SlyD is a bacterial FKBP-type peptidyl-prolyl cis-trans isomerase, an enzyme that helps proteins fold. The site considered here spans several strands, short helical stretches and neighboring loops, and the binder is a 63-residue minibinder.

Target sequence: MKSIKYNSTVLLNYSLKGNDNLFESTFDKEPIRITIGKSKMPQIIEASLYGLKRGDKKEYSFDSKEIFGKYDQDKVITTKRDLLKHYKNVESGDIIETFQDDKSCFVTVLEVSDKDIVIDMNHPLSDKNVKFRVEIIEIDDET

Starting binder: GRRQFLFLDKNDKDILYALEEDPDDPDLYKLWRLVKDKDGVLDFQDDPKIMTFDEGLEYIASQ

Modelled complex:
């Protein structure tokens, strides 16, 4: 039975929770297919997949610093509400997907006033205990 | 919705760039520069520059 290594193409389900709150899951959607060493997964999360086999179910806990680095208070900024004018009904607590350097990024809305908005540009799982759950469905043949 | 890309300056947290897809031409973007004012609010400084996405990335990187 083959195991996951560099350049393996793997069909899997995963979920990420921060402090027991679900952030992201494929279990209620479609499994994803990734190529190990070439995926968009954080390096430490991708590394946890090495050696797993088809049918394996694992759960890992990480300090968020291991995945996203240290929380940066300077990424909490106050700006104009007009910056986000294209998003309907922006409210405190909302997480808005945006982009940086061709990667999906997330912005958490902390406060909204008449003209100003406070946003947190750290990853929403920053400063949290992260649980990564994974189920390996299939490891594709290379040969 | 129009795609929007946000870039907080890596060397100066008082500057934020936004690339906003032009509604009239999908190949063009509005580049906004926001600078922290005396009240600590990142505010729009000038009229936007109009350029392609790649030109916008090059402009931001050159600053």
């Amino acid at each position: 039975m083959k195991s996951i290594k560099y350049n393996s193409t793997v069909l899997l389900n995963y979920s990420l929770k921060g402090n027991d709150n679900l952030f992201e899951s494929t279990f209620d959607k479609e499994p994803i297919r990734i190529t190990i060493g070439k995926s968009k997964m954080p390096q430490i999360i991708e590394a946890s997949l090495y050696g797993l086999k088809r049918g394996d179910k694992k759960e890992y806990s990480f300090d968020s610093k291991e995945i996203f680095g240290k929380y940066d208070q300077d990424k909490v900024i106050t700006t104009k509400r007009d910056l986000l004018k294209h998003y309907k009904n922006v409210e405190s607590g909302d997480i808005i997907e945006t982009f940086q350097d061709d990667k999906s990024c997330f912005v958490t809305v902390l406060e909204v006033s008449d003209k100003d908005i406070v946003i947190d540009m750290n990853h929403p799982l920053s400063d949290k205990n992260v649980k990564f759950r994974v189920e390996i469905i299939e490891i594709d043949d290379e040969t | 919705g129009r795609r929007q890309f946000l870039f907080l300056d890596k060397n100066d947290k008082d500057i934020l760039y936004a690339l906003e897809e032009d509604p009239d031409d999908p190949d063009l973007y509005k580049l906004w520069r926001l600078v922290k004012d005396k009240d600590g609010v990142l505010d729009f400084q000038d009229d936007p520059k109009i350029m392609t996405f790649d030109e916008g990335l090059e402009y931001i990187a050159s600053q």

Every structure and binding outcome here is computed, with nothing measured. Residues numbered up to 63 below are the binder's, and all higher numbers are SlyD's.

## Step 1: R2Y/L6R/V41Q

R2 hydrogen-bonds to SlyD's H86, L6 packs against L83 and M121, and V41 meets T78, T79 and D116. What does R2Y/L6R/V41Q do?

Result: The variant is predicted to bind far more weakly and has no reliable pose. Putting arginine's charge among hydrophobic side chains is one plausible cause.

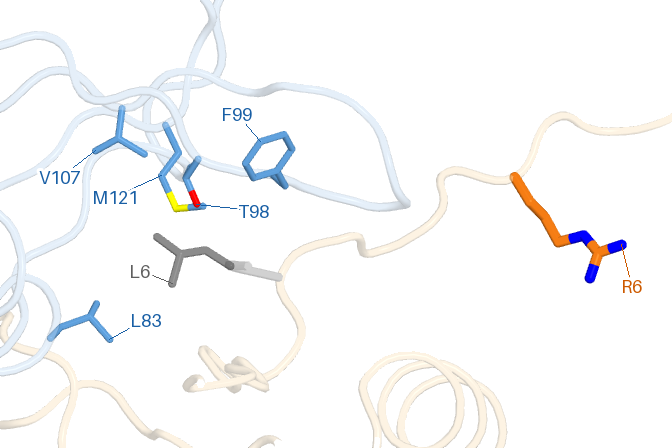
L6R on the earlier design's pose near L83, V107 and M121, with the old side chain gray, the new one orange and target residues blue. Here and below, any dashes link polar atoms that lie close in one sampled model; the text goes by what most predictions agree on, which may be fewer bonds.

## Step 2: R2P/Q4I

R2 bonds to H86, and Q4's side chain to the backbone of L83. How does the less polar R2P/Q4I compare?

Result: It is predicted to bind more tightly and becomes the best design so far. P2 still rests on H86, while I4 packs against L83 and Y87. Nonpolar packing probably repays the lost hydrogen bonds, though the edits' shares cannot be separated.

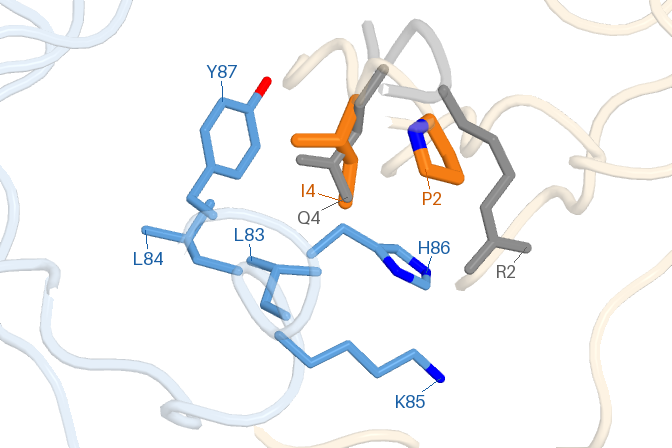
R2P and Q4I beside L83, H86 and Y87.

## Step 3: E20R/L34I

E20 hydrogen-bonds to H86, and L34 lies against L83. What follows from E20R/L34I?

Result: This pair is far inferior by the score, with no dependable pose. Arginine may pair poorly with histidine, or isoleucine's branching may spoil the fit at L83.

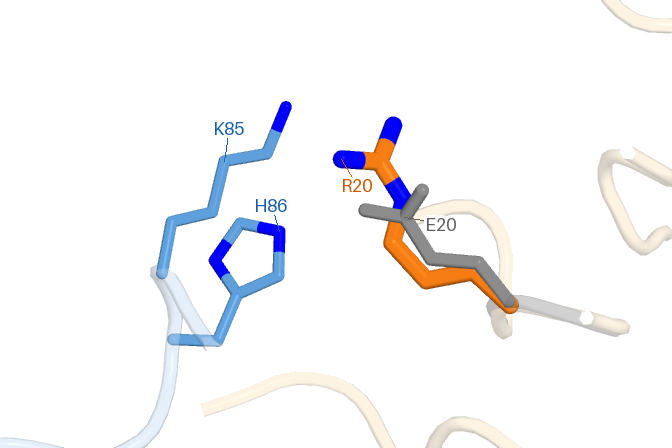
E20R on the earlier design's pose, near K85 and H86.

## Step 4: L6F/L16F/E20Q

L6 touches L83, L16 touches I77, and E20 bonds to H86. How do two rings and an amide fare in L6F/L16F/E20Q?

Result: Predicted binding is much weaker. F6 adds contacts with V107, I119 and M121, F16 reaches M121, and Q20 bonds to L83's backbone. However, L8 leaves I77 and L34 leaves L83, so the rings may be displacing their neighbors.

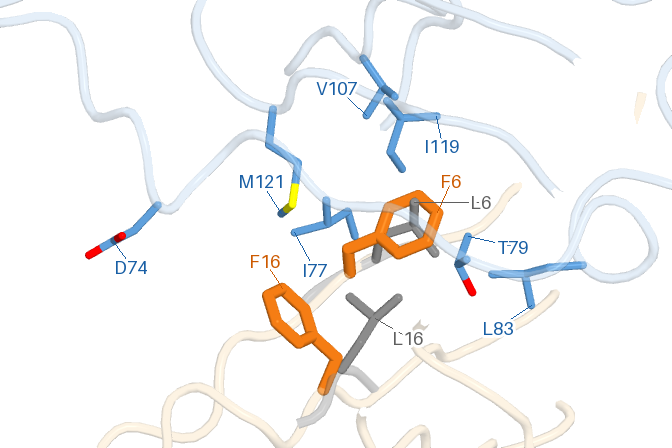
L6F and L16F among I77, L83, V107, I119 and M121.

## Step 5: R3L/E20D

R3 only grazes Y87 and F99, while E20 bonds to H86. Does R3L/E20D make a difference?

Result: The score is essentially unchanged, and neither edit is kept. D20 preserves the hydrogen bond and L3 settles against H86 and Y87, but P2 moves from H86 to T98 and F99. The loop seems to trade one set of contacts for another.

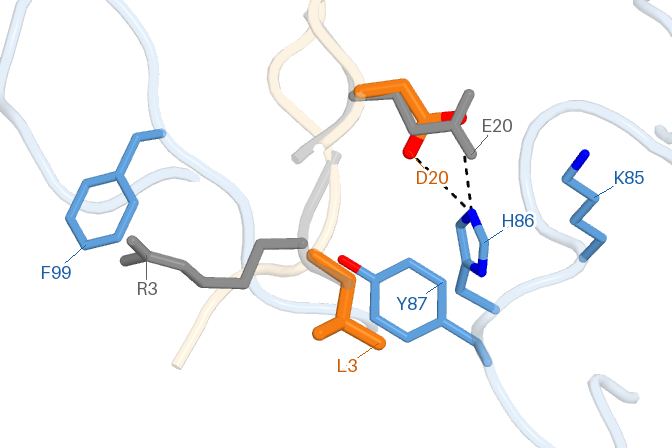
R3L and E20D near H86, Y87 and F99.

## Step 6: I4K/F5L/L16W

I4 packs against L83 and Y87, F5 against F99, and L16 against I77. What happens with I4K/F5L/L16W?

Result: The design is predicted to bind much more weakly and cannot be placed with confidence. Charging a hydrophobic contact, removing a ring and adding bulk could each contribute.

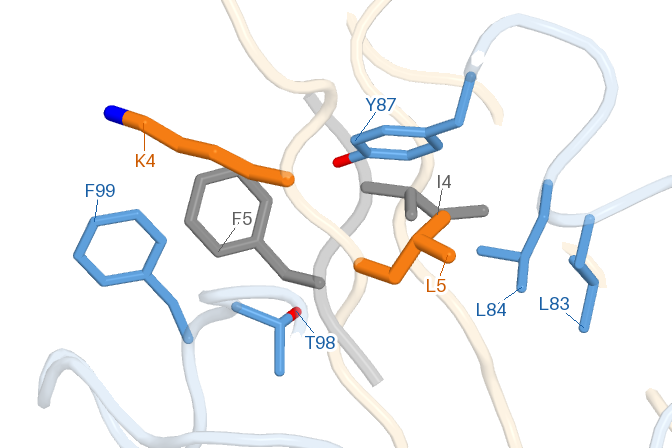
I4K and F5L near L83, Y87 and F99.

## Step 7: R3W/L6W/F44L

R3 brushes Y87 and F99, L6 meets L83, and F44 lies across K80, D82 and L83. Where does R3W/L6W/F44L land?

Result: By the score it is far inferior, and its pose is uncertain. Tryptophan may crowd position 6, while leucine may cover less of the surface under F44.

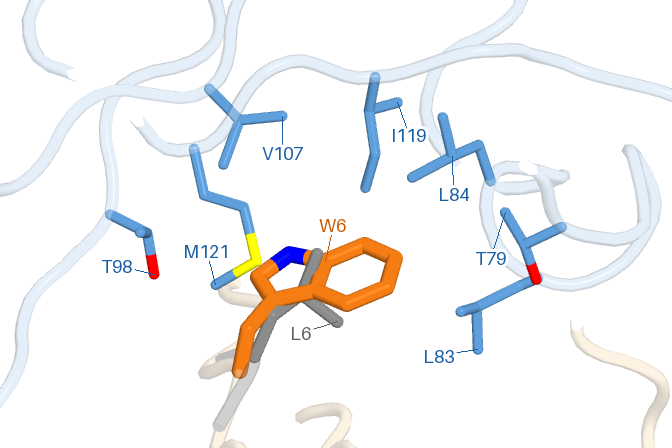
L6W beside L83, V107, I119 and M121.

## Step 8: P2Q/I4L/D43Y

P2 rests on H86, I4 on L83 and Y87, and D43 on K80. What is the effect of P2Q/I4L/D43Y?

Result: Predicted binding weakens sharply, leaving no trustworthy pose. The edits remove proline's rigidity, a strand-favoring isoleucine and an acid beside a lysine, any of which might matter.

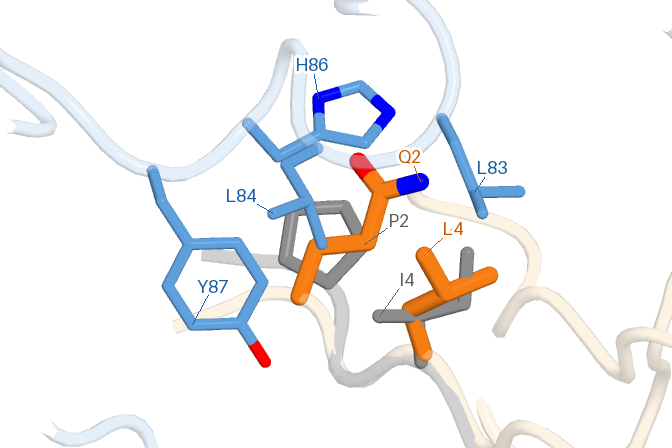
P2Q and I4L on the earlier design's pose, near L83, H86 and Y87.

## Step 9: L8M/L16N

L8 contacts K75, I77 and M121, and L16 shares I77. How does this patch respond to L8M/L16N?

Result: The variant is far inferior by the score and lacks a convincing pose. Methionine stays hydrophobic, so the polar asparagine beside I77 is the likelier cause.

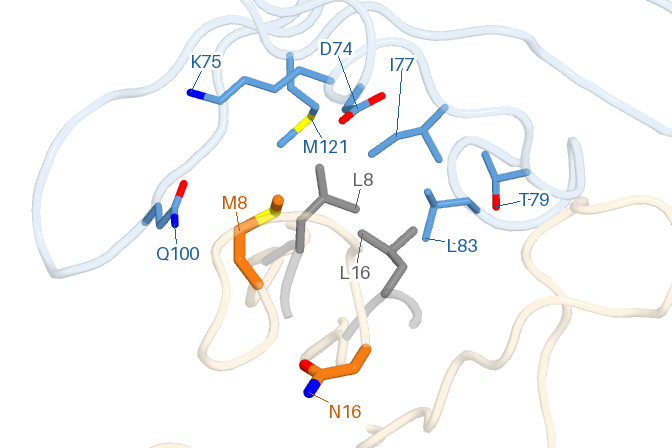
L8M and L16N near K75, I77 and M121.

## Step 10: F5W/L34H

F5 packs against F99, and L34 against L83. What comes of the new rings in F5W/L34H?

Result: Much weaker binding is predicted, with no settled pose. Histidine is probably a poor partner for the nonpolar L83, though the larger ring at position 5 could also interfere.

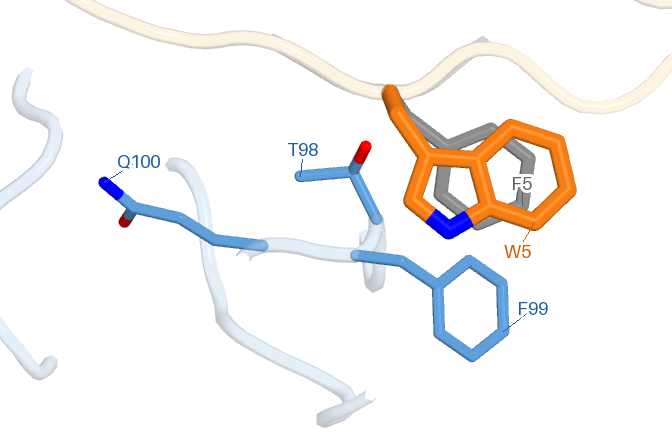
F5W beside T98, F99 and Q100.

## Step 11: L16Y/L34D/F44Q

L16 touches I77, while L34 and F44 both touch L83. What does the more polar L16Y/L34D/F44Q do?

Result: It is predicted to bind far more weakly, and no reliable complex emerges. L83 loses two hydrophobic partners, and an aspartate would likely be costly to bury there.

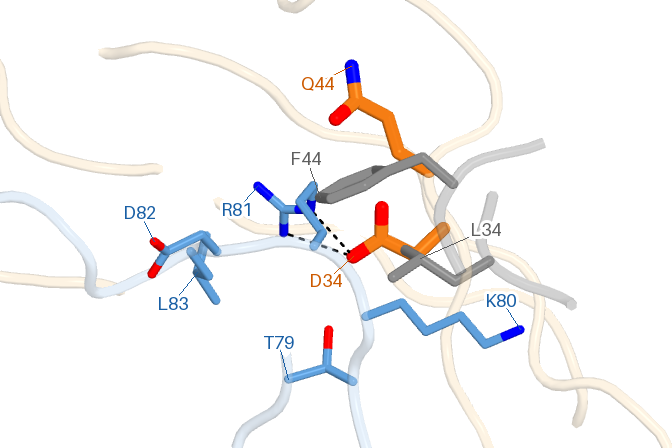
L34D and F44Q near K80, D82 and L83.

## Step 12: L6Y/E20Y/D43Q

L6 sits against L83, E20 against H86, and D43 against K80. How does L6Y/E20Y/D43Q measure up?

Result: The score marks it as far inferior, and its placement is unclear. Tyrosine may be too large for position 6, although two acids near potential partners also disappear.

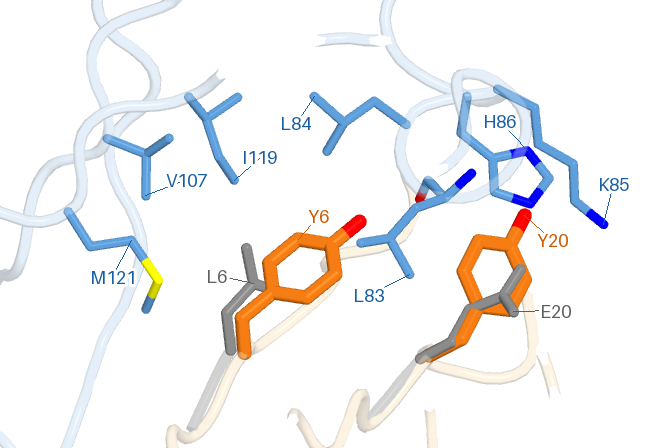
L6Y and E20Y on the earlier design's pose, near L83, H86 and M121.

## Step 13: D9N/L42F/D46G

L42 packs against I77 and T79 and forms a backbone hydrogen bond with T78, while D9 and D46 have no lasting target contact. Does D9N/L42F/D46G shift anything?

Result: Predicted binding stays about the same, and the edits are dropped. F42 keeps leucine's contacts, and N9 and G46 add none. Backbone pairing probably leaves some freedom in the side chain at 42.

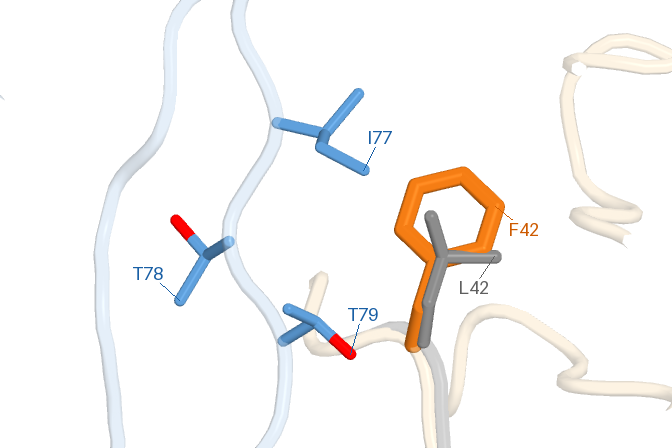
L42F beside I77, T78 and T79.

## Step 14: P2K/F44L

P2 lies on H86, and F44 on K80, D82 and L83. What happens under P2K/F44L?

Result: The pair is far inferior by the score, without a credible pose. F44L also appeared in step 7, which casts suspicion on losing the ring, but it is never tested alone.

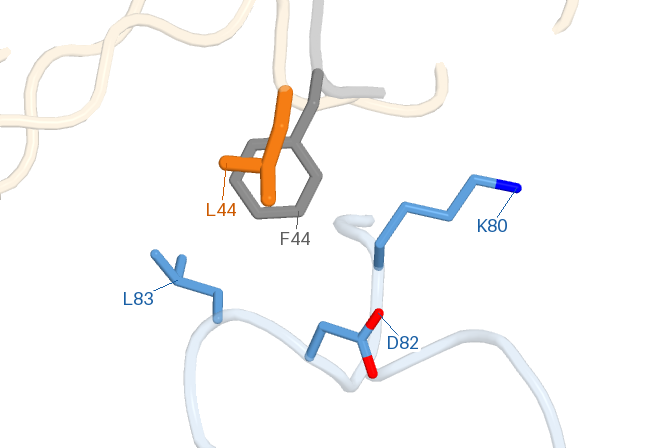
F44L near K80, D82 and L83.

## Step 15: L16A/E20A

L16 packs against I77, and E20 bonds to H86. What does trimming both, in L16A/E20A, do?

Result: Predicted binding becomes far weaker. Neither alanine holds a target contact, and both L6 and L34 lose L83. The trimmed side chains may have supported the packing around them.

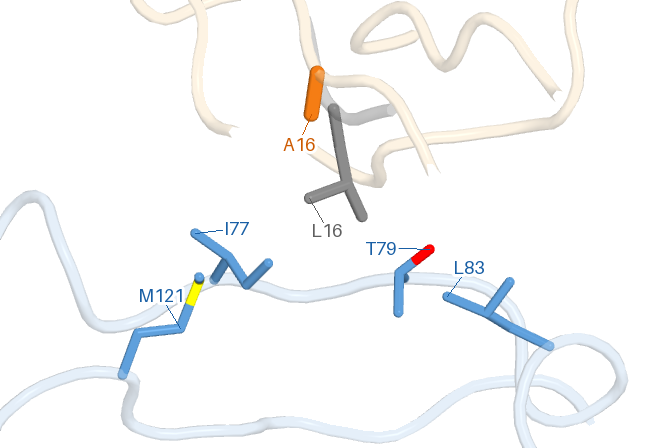
L16A near I77, L83 and M121.

## Step 16: F7H/L8M

F7 touches Q100, and L8 touches K75, I77 and M121. How does F7H/L8M compare?

Result: It is about level by the score and is not carried forward. H7 only skims M121, M8 retains I77 and M121, and R3 gains F99. Methionine seems an adequate substitute, which points further toward L16N as the trouble in step 9.

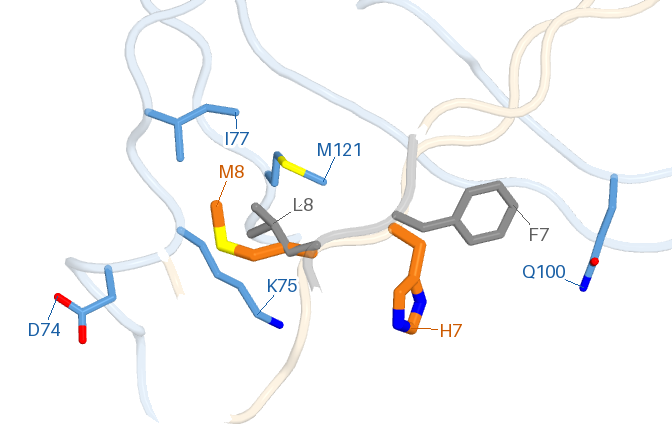
F7H and L8M near I77, Q100 and M121.

## Step 17: V41A/D43P/F44Y

V41 meets T78, T79 and D116, D43 meets K80, and F44 spans K80, D82 and L83. What does V41A/D43P/F44Y do to this strand?

Result: The variant is predicted to bind much more weakly, with no firm pose. Proline could distort the backbone beside L42's pairing with the target, though the other edits may contribute.

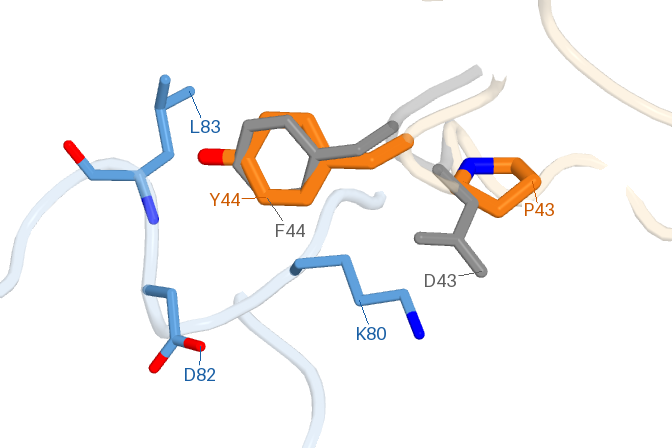
D43P and F44Y near K80, D82 and L83.

## Step 18: R3W/F44E

R3 lightly touches Y87 and F99, while F44 covers K80, D82 and L83. What is the outcome of R3W/F44E?

Result: It is far inferior by the score and has no dependable placement. Glutamate would remove a hydrophobic surface and might repel D82, but R3W, also present in step 7, cannot be cleared.

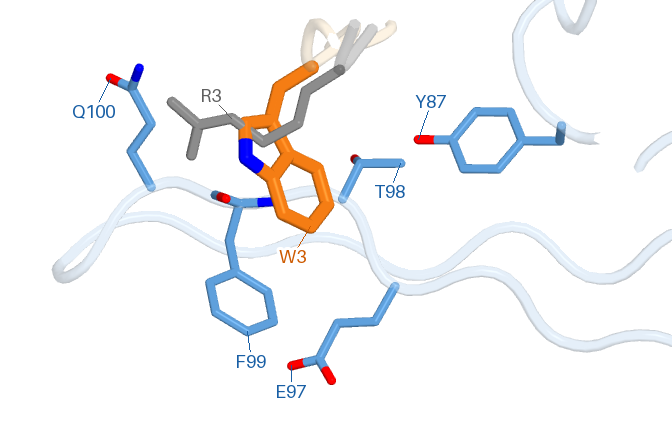
R3W near Y87, T98 and F99.

## Step 19: G1P/R33I/L42F

G1 and R33 have no lasting target contact, and L42 lies along I77, T78 and T79. What does G1P/R33I/L42F bring?

Result: Tighter binding is predicted, making this the best design so far. P1 packs against H86 and Y87, P2's backbone bonds to Y87, and R3 engages T98 and F99's backbone. Meanwhile, the L8–I77 and V41–D116 contacts and the E20–H86 hydrogen bond are lost. F42 repeats leucine's contacts and I33 makes none, so a better-seated N-terminus is the likeliest explanation, though G1P is not isolated.

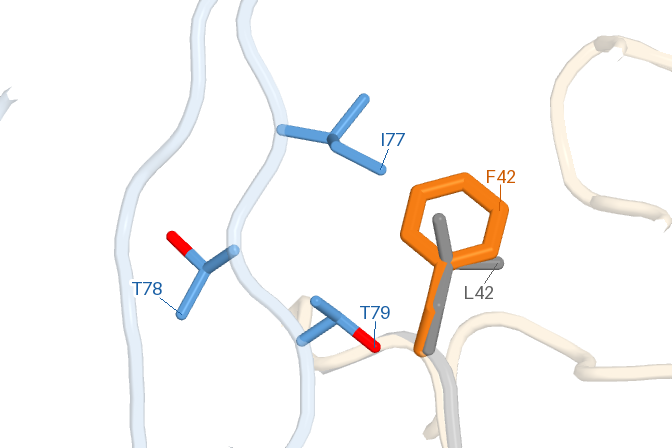
L42F against I77, T78 and T79.

## What SlyD wants from a binder

The best design overall carries G1P/R2P/Q4I/R33I/L42F. It is predicted to bind far more tightly than the start, with a confidently modelled interface.

Final binder: PPRIFLFLDKNDKDILYALEEDPDDPDLYKLWILVKDKDGVFDFQDDPKIMTFDEGLEYIASQ

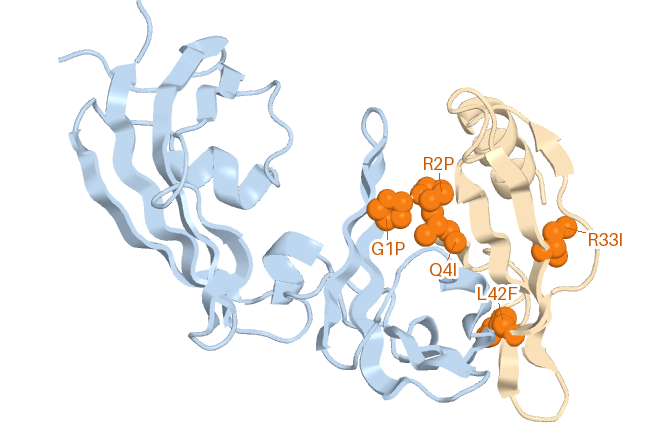
The final complex, with SlyD pale blue, the binder pale orange and side chains that differ from the start as orange spheres.

The predictions favor hydrophobic cover for SlyD's L83, supplied by the binder's I4, L6, L34 and F44. L16 covers I77 and joins L6 and L8 at M121. Leucine appears the best fit tried at 6, 16 and 34, while position 8 seems to accept methionine too. F5 spreads over T98 to Q100 and K103 to C105, and is worth keeping along with F44.

The predictions also favor prolines at 1 and 2 against H86 and Y87, and an intact strand from 41 to 44, with leucine or phenylalanine at 42 pairing with T78. An acid at 20 is the cautious choice, although the final model does without its hydrogen bond.

Avoid charged or polar side chains at the hydrophobic positions, large rings at 6 and 16, a small residue at 16 and proline at 43. These warnings are inferences from edits made in combination.